The target, a bacterial LAGLIDADG homing endonuclease domain-containing protein: MSDNSSRADNQQVSRNVYDDYFSGFVDGEGCFYVGFGKRSDLPLGWQIITEFHVSQNPGSKSVLEMLQKRLGCGYLKPNHAASRSDKTWILIVKERKDLISKVIPFFDHYPLQTTKHTDYRIFKKVIEMIEKKRHLKKEGFRDIVNLVFSNKRETNKRYTKKMLLHF

The starting minibinder, of 89 residues: GIFEDFKELKEAIKKGDKEKMFEALKKIAEKMGYDPEEVAEFLKNMSVSLRAIYFFVKYLITKFLSDENKEELIEELSEVVKKIAKELS

Modelled complex:
Amino acid sequence: MSDNSSRADNQQVSRNVYDDYFSGFVDGEGCFYVGFGKRSDLPLGWQIITEFHVSQNPGSKSVLEMLQKRLGCGYLKPNHAASRSDKTWILIVKERKDLISKVIPFFDHYPLQTTKHTDYRIFKKVIEMIEKKRHLKKEGFRDIVNLVFSNKRETNKRYTKKMLLHF
Amino acid sequence: GIFEDFKELKEAIKKGDKEKMFEALKKIAEKMGYDPEEVAEFLKNMSVSLRAIYFFVKYLITKFLSDENKEELIEELSEVVKKIAKELS
Repeated sequence: MSDNSSRADNQQVSRNVYDDYFSGFVDGEGCFYVGFGKRSDLPLGWQIITEFHVSQNPGSKSVLEMLQKRLGCGYLKPNHAASRSDKTWILIVKERKDLISKVIPFFDHYPLQTTKHTDYRIFKKVIEMIEKKRHLKKEGFRDIVNLVFSNKRETNKRYTKKMLLHF
Repeated sequence: GIFEDFKELKEAIKKGDKEKMFEALKKIAEKMGYDPEEVAEFLKNMSVSLRAIYFFVKYLITKFLSDENKEELIEELSEVVKKIAKELS
């Protein structure tokens, strides 16, 4: 009996070389960042920071420009405060509307293939919760903190879970 | 097979032979189901660094090969690409 799933996969697999390349590039060089900043002026004392960024080391600005054009959002900046002879560029997407309408749909369609997929899933879920304003209440903020801290890949956390949930 | 194409790619990277690198990449991509004309255009337009080639190959290996040796192959390609990139910088 022949393997029908193999034939079906071949017939219906759509490949876009550029988009698969970008997904792989982000798998290696990208960051789906969720973090926290102190905001004593906010009722819970904390802001939630969500950013997508990709850096290339050194000097490969053209790949970032192509990704920027493909996503239709984000801005490029040099990261060379200490050196003028070697330049690292960063593509950054901070605007939540762009994360929702541009970044998330791309990676939903062209999924990351490494453990970075876990970072992405948490990133996406946090953004969805923020869109529903769940972060404005203690319970929702606690859920977000617990979700972010469930990611064992994160080793560089500026604040502890205890500090964030002290309210 | 596709493992021979990956070996050809590794040797071409080691020698710095861009024509052979692109030929091997084309064979690999075609065997993974990409359109040959799109691959040829991609390779021509993406005058990419060895680092970008490394990430693309790593992605292809991870996505399309179910193989107990894929992590070893990725590491071998990484060492070759890092060595060449270091010499160019």

The site centred on a helical stretch of the target from Val17 to Glu29, flanked by Arg15 and Asn16, by Ser62, Val63 and Met66 on another helix, and by the loop around Gln113. All structures and outcomes here were computed, and none was tested experimentally. Each step mutated the parent, meaning the best binder so far.

Step 1 put glutamine in place of Met32, isoleucine in place of Tyr34 and tryptophan in place of Arg51. Met32's backbone had hydrogen-bonded to target Arg15, Tyr34 had lain against target Arg15 to Val17 and bonded to Asp20, and Arg51 had paired with target Glu29. When these mutations were introduced, the predicted complex was weaker. No reliable pose emerged, and the blame could not be divided.

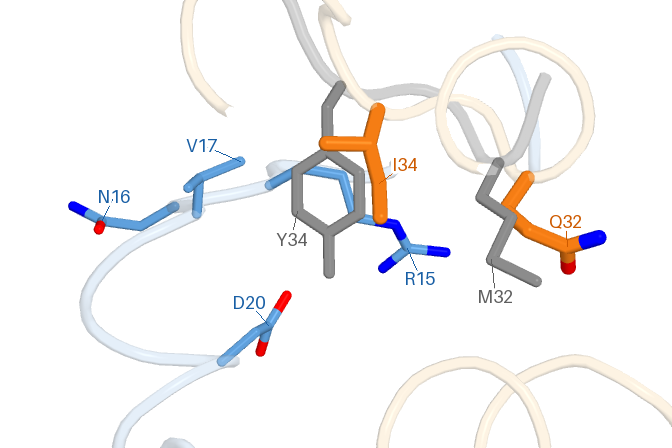
Ile34 and Gln32 laid onto the parent's pose near target Arg15, Asn16, Val17 and Asp20, with old side chains gray, new ones orange and target residues blue. Here and below, any dashes link polar atoms that lie close in one sampled model; the discussion ignores those that don't recur across predictions.

Step 2 tried histidine in place of Phe55, which rested on target Gly28. Following this mutation, predicted binding was enhanced. Histidine kept that contact and hydrogen-bonded to target Glu29, so a ring with a donor probably suited this acidic edge. His55 was carried forward.

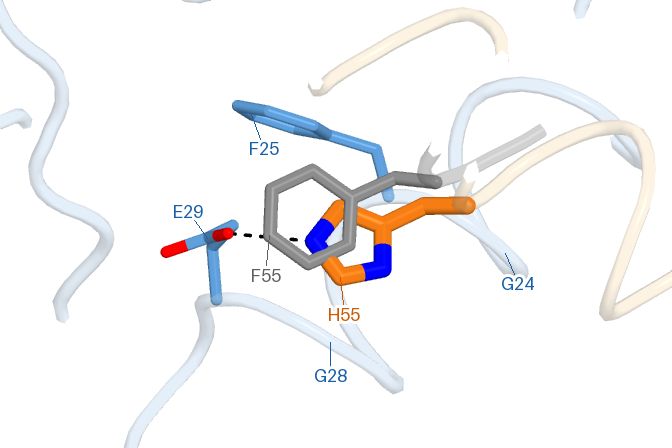
Histidine in place of Phe55, with target Gly24, Phe25, Gly28 and Glu29.

Step 3 put arginine in place of Phe64, which lay against target Arg15. For modelled binding, this was strongly detrimental. The binder had no dependable placement, perhaps because a positive charge now faced another.

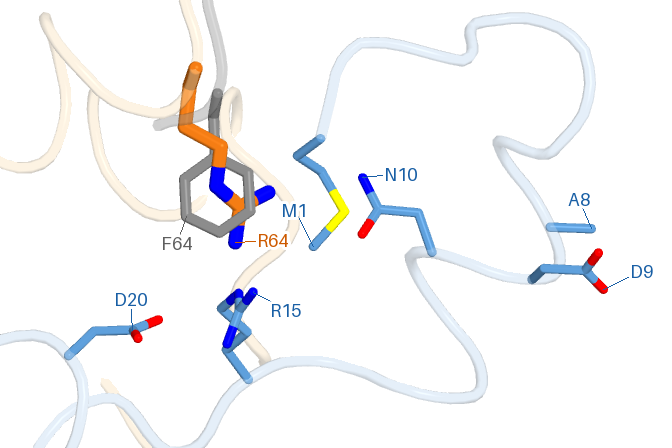
Arginine in place of Phe64, with target residues including Arg15 and Asp20.

Step 4 combined proline in place of Ser47 with arginine in place of Tyr59. The serine had only grazed the target, while the tyrosine had bonded to target Asp20 and touched Ser23, Gly24 and Gln113. The variant's predicted affinity increased over the parent's. Pro47 settled against target Ser62, Val63 and Met66. Arg59 formed a salt bridge with target Asp20 and hydrogen bonds to Ser23 and the backbones of Asp20 and Pro111. Either could have helped, and both were kept.

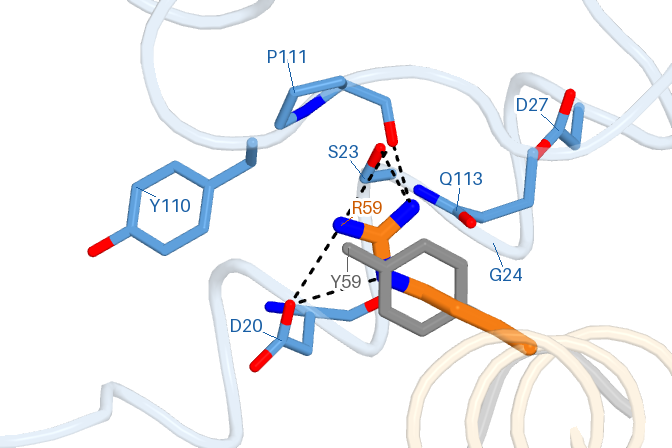
Arginine in place of Tyr59, with target residues including Asp20, Ser23, Pro111 and Gln113.

Step 5 restored serine in place of Pro47, the residue against target Ser62, Val63 and Met66. The bottom line was much poorer predicted binding. Serine made no lasting contact, and binder Glu38 lost its bonds to target Asn16 and Val17. Proline therefore mattered, probably by covering a nonpolar patch and stiffening its loop.

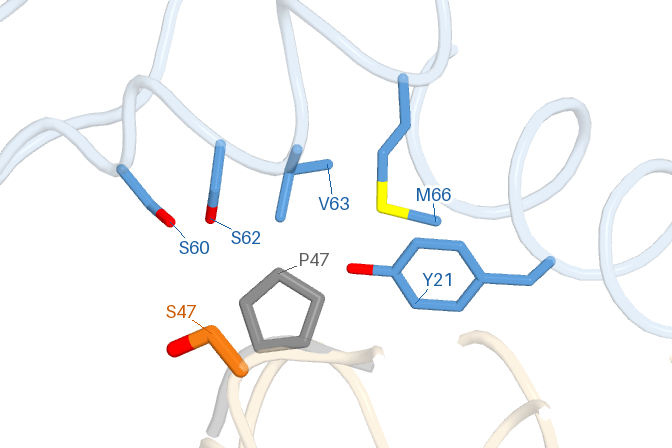
Serine in place of Pro47, with target Tyr21, Ser60, Ser62, Val63 and Met66.

Step 6 tried aspartate in place of Glu41, which touched and hydrogen-bonded to target Tyr18. With this mutation, computed affinity rose. Asp41 bonded to that tyrosine through both side chain and backbone, suggesting that the shorter acid fitted the spacing better. It joined the parent.

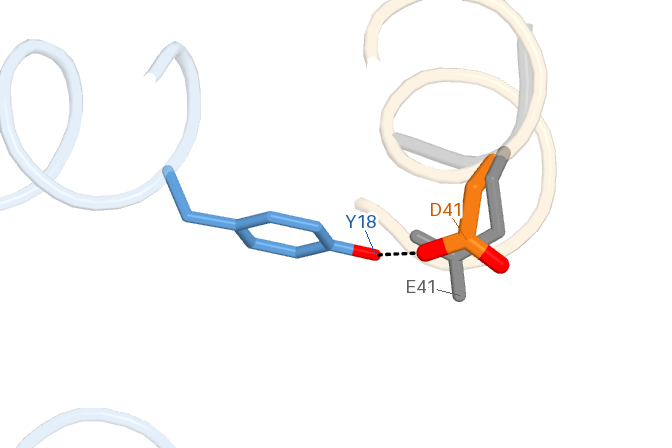
Aspartate in place of Glu41, with target Tyr18.

Step 7 put alanine in place of Lys10, lysine in place of Arg59 and tyrosine in place of Phe64. Lys10 had no stable target contact, Arg59 by now paired with target Asp20 and Asp27, and Phe64 touched target Arg15. With these introduced, the modelled complex was weaker. Tyr64 added hydrogen bonds to target Arg15 and Asp20, but Lys59 lacked the salt bridges. Losing arginine's broad, multi-donor tip was a plausible cause, though it was not tested alone.

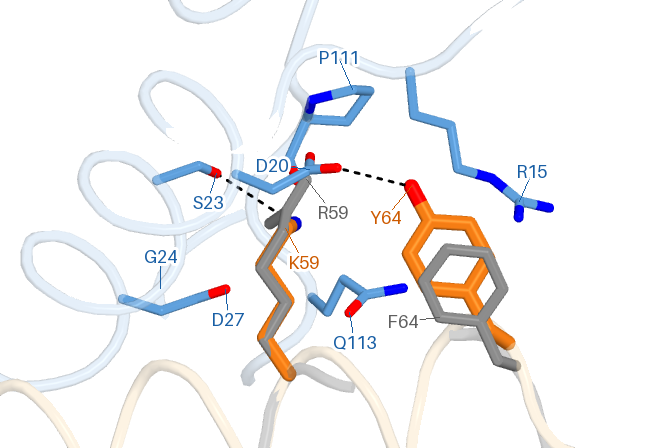
Lysine in place of Arg59 and tyrosine in place of Phe64, with target residues including Arg15, Asp20 and Asp27.

Step 8 tried arginine in place of Lys58, which just brushed target Thr114. Afterwards, predicted binding was essentially unaltered. Arginine also skimmed target Gly24, Asp27 and Gly28, apparently too lightly to matter, and Lys58 stayed.

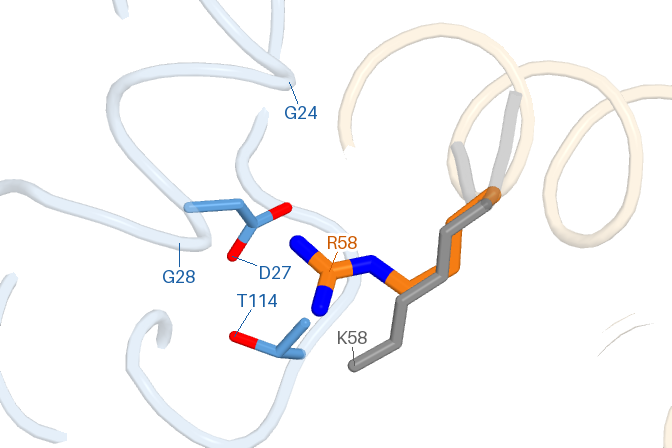
Arginine in place of Lys58, with target Gly24, Asp27, Gly28 and Thr114.

Step 9 put tyrosine in place of both His55 and Phe64, and proline in place of Ser66. His55 had touched target Phe25 and Gly28 and bonded to Glu29, Phe64 had met target Arg15, and Ser66 had no regular partner. For predicted binding, the set was about neutral. Tyr55 preserved the Glu29 bond, and Tyr64 again bonded to target Arg15 and Asp20. Both rings seemed tolerated, although opposing effects could have cancelled. The parent was retained.

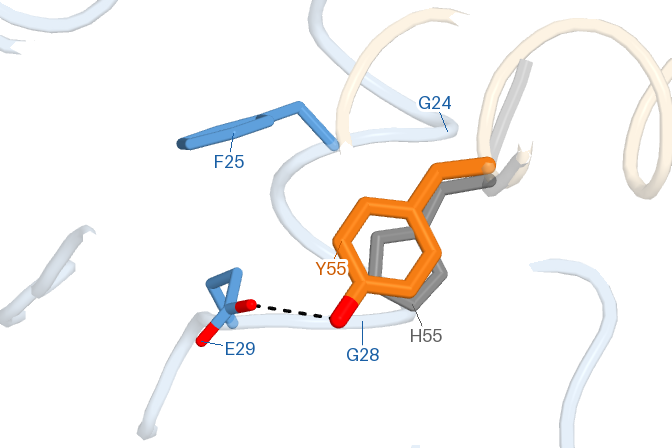
Tyrosine in place of His55, with target Gly24, Phe25, Gly28 and Glu29.

Step 10 tried aspartate in place of Phe42, which nestled against target Val17, Tyr18 and Tyr21. Computed affinity fell far below the parent's. Of those partners, aspartate reached only Val17. A small charged group was presumably a poor cover for this hydrophobic surface.

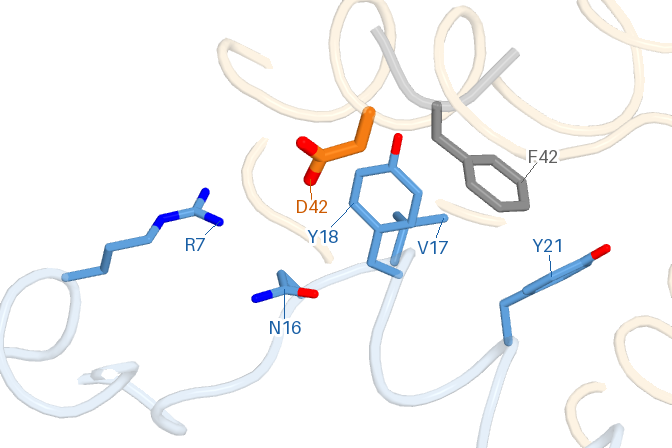
Aspartate in place of Phe42, with target residues including Val17, Tyr18 and Tyr21.

Step 11 put glutamate in place of Ala52, which sat against target Tyr21 and Phe25. The result was far poorer modelled binding. Glutamate hydrogen-bonded to Tyr21, but binder His55 lost target Glu29 and binder Pro47 lost target Ser62. Burying a charge among aromatic rings likely cost more than the new bond repaid.

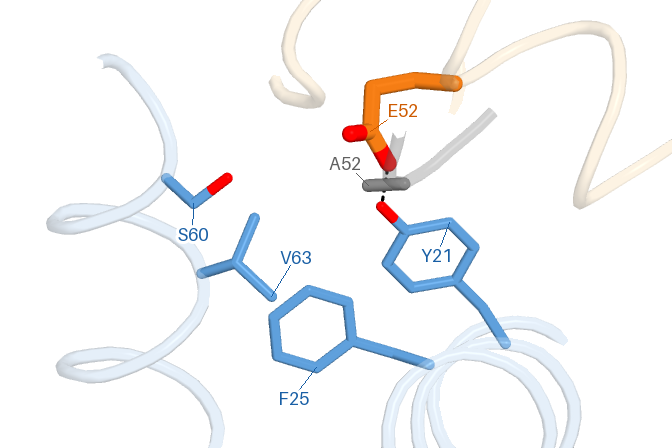
Glutamate in place of Ala52, with target Tyr21, Phe25, Ser60 and Val63.

Step 12 put arginine in place of both Lys14 and Ile84, neither of which had a consistent target contact. With the pair, predicted affinity rose. The arginines also stayed clear of the target, so the contacts did not explain the gain. Both were carried forward.

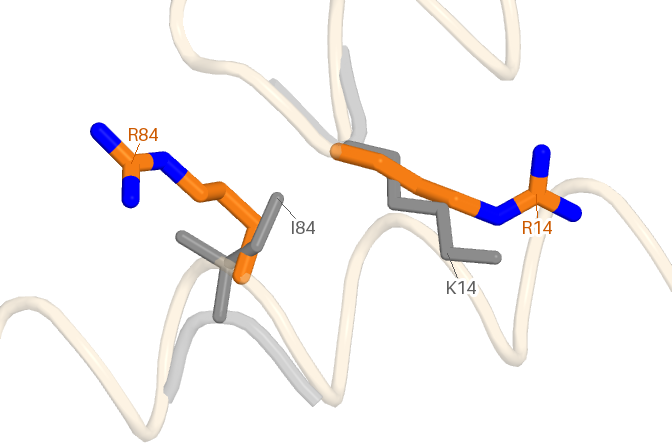
Arginine in place of Lys14 and Ile84, with the old binder laid onto the new pose and no target residue near enough to draw.

Step 13 tried serine in place of Tyr34, which spanned target Arg15 to Val17 and bonded to Asp20. When serine was introduced, the predicted complex was much weaker. As in step 1, which also removed this tyrosine, no trustworthy pose was found. A hydroxyl without the ring's reach and surface seemed insufficient.

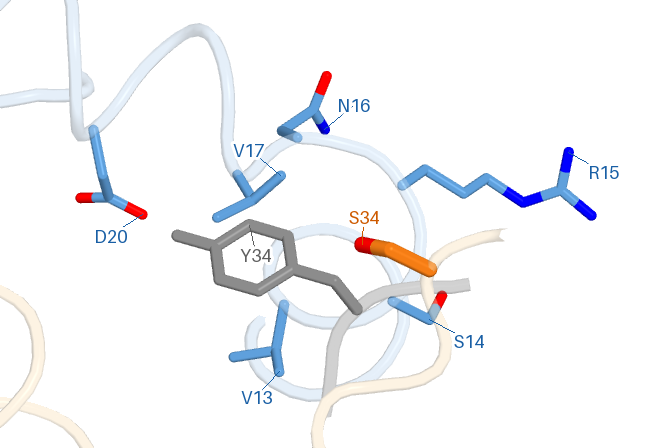
Serine in place of Tyr34, with target Val13 to Val17 and Asp20.

Step 14 put glutamine in place of Arg51, the salt-bridge partner of target Glu29. Following the mutation, computed binding was about unchanged. Glutamine gave up the bridge and only grazed target Asn57, suggesting that this ion pair contributed little. Arg51 remained.

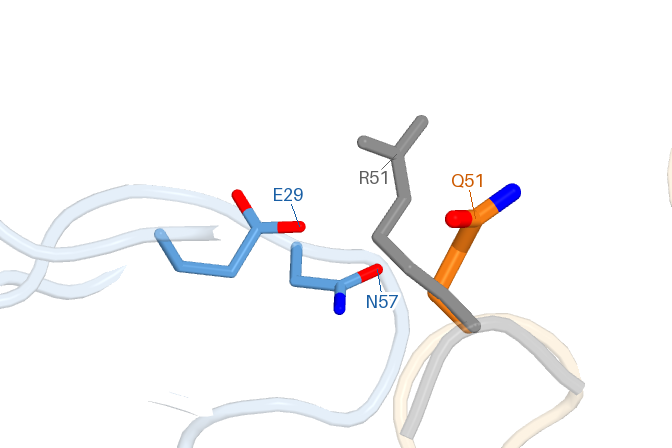
Glutamine in place of Arg51, with target Glu29 and Asn57.

Step 15 combined alanine in place of Met46 with leucine in place of both Ala52 and Lys63. Met46 had touched target Tyr21, Ala52 had touched target Tyr21 and Phe25, and Lys63 had bonded to target Asp20 and the Ser14 backbone. For predicted binding, the combination was beneficial. Ala46 still met Tyr21, Leu52 lay against target Phe25 and Val63, and Leu63 exchanged its polar bonds for contact with target Gln113. Better nonpolar packing may have helped, but no mutation was isolated. All three were kept.

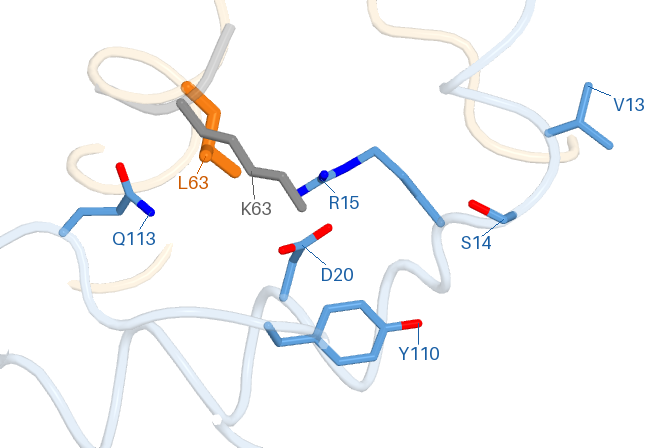
Leucine in place of Lys63, with target residues including Ser14, Arg15, Asp20 and Gln113.

That variant was the best overall, with a confidently modelled interface and far better predicted binding than the start: GIFEDFKELKEAIRKGDKEKMFEALKKIAEKMGYDPEEVADFLKNAPVSLRLIYHFVKRLITLFLSDENKEELIEELSEVVKKRAKELS

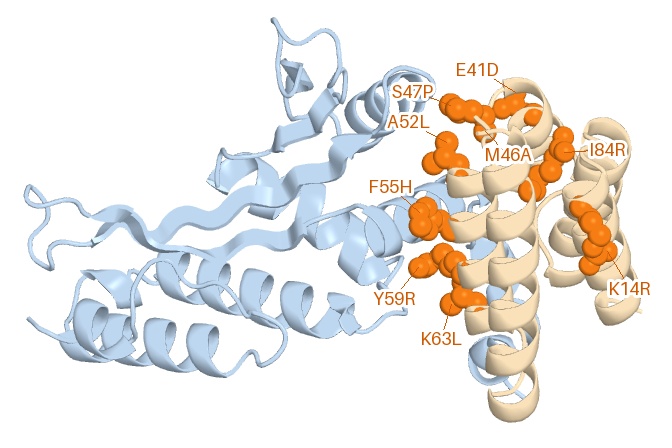
The final complex, with the target pale blue, the binder pale orange and side chains that differ from the start as orange spheres.

For this target, the predictions favored nonpolar cover in the middle: binder Phe42 over target Val17, Tyr18 and Tyr21, and binder Pro47 against target Val63 and Met66. Around it they favored well-placed hydrogen bonds, from binder Tyr34 to target Asp20, binder Asp41 to target Tyr18, and a donor-bearing ring at binder position 55 to target Glu29. Binder Arg59 by target Asp20 and Leu52 by target Phe25 also appeared suitable, though each arrived with other mutations.

The predictions argued against acids at binder positions 42 and 52, arginine at 64 near target Arg15, and serine at 34 or 47. Binder positions 51 and 58 were indifferent to the substitutions tried.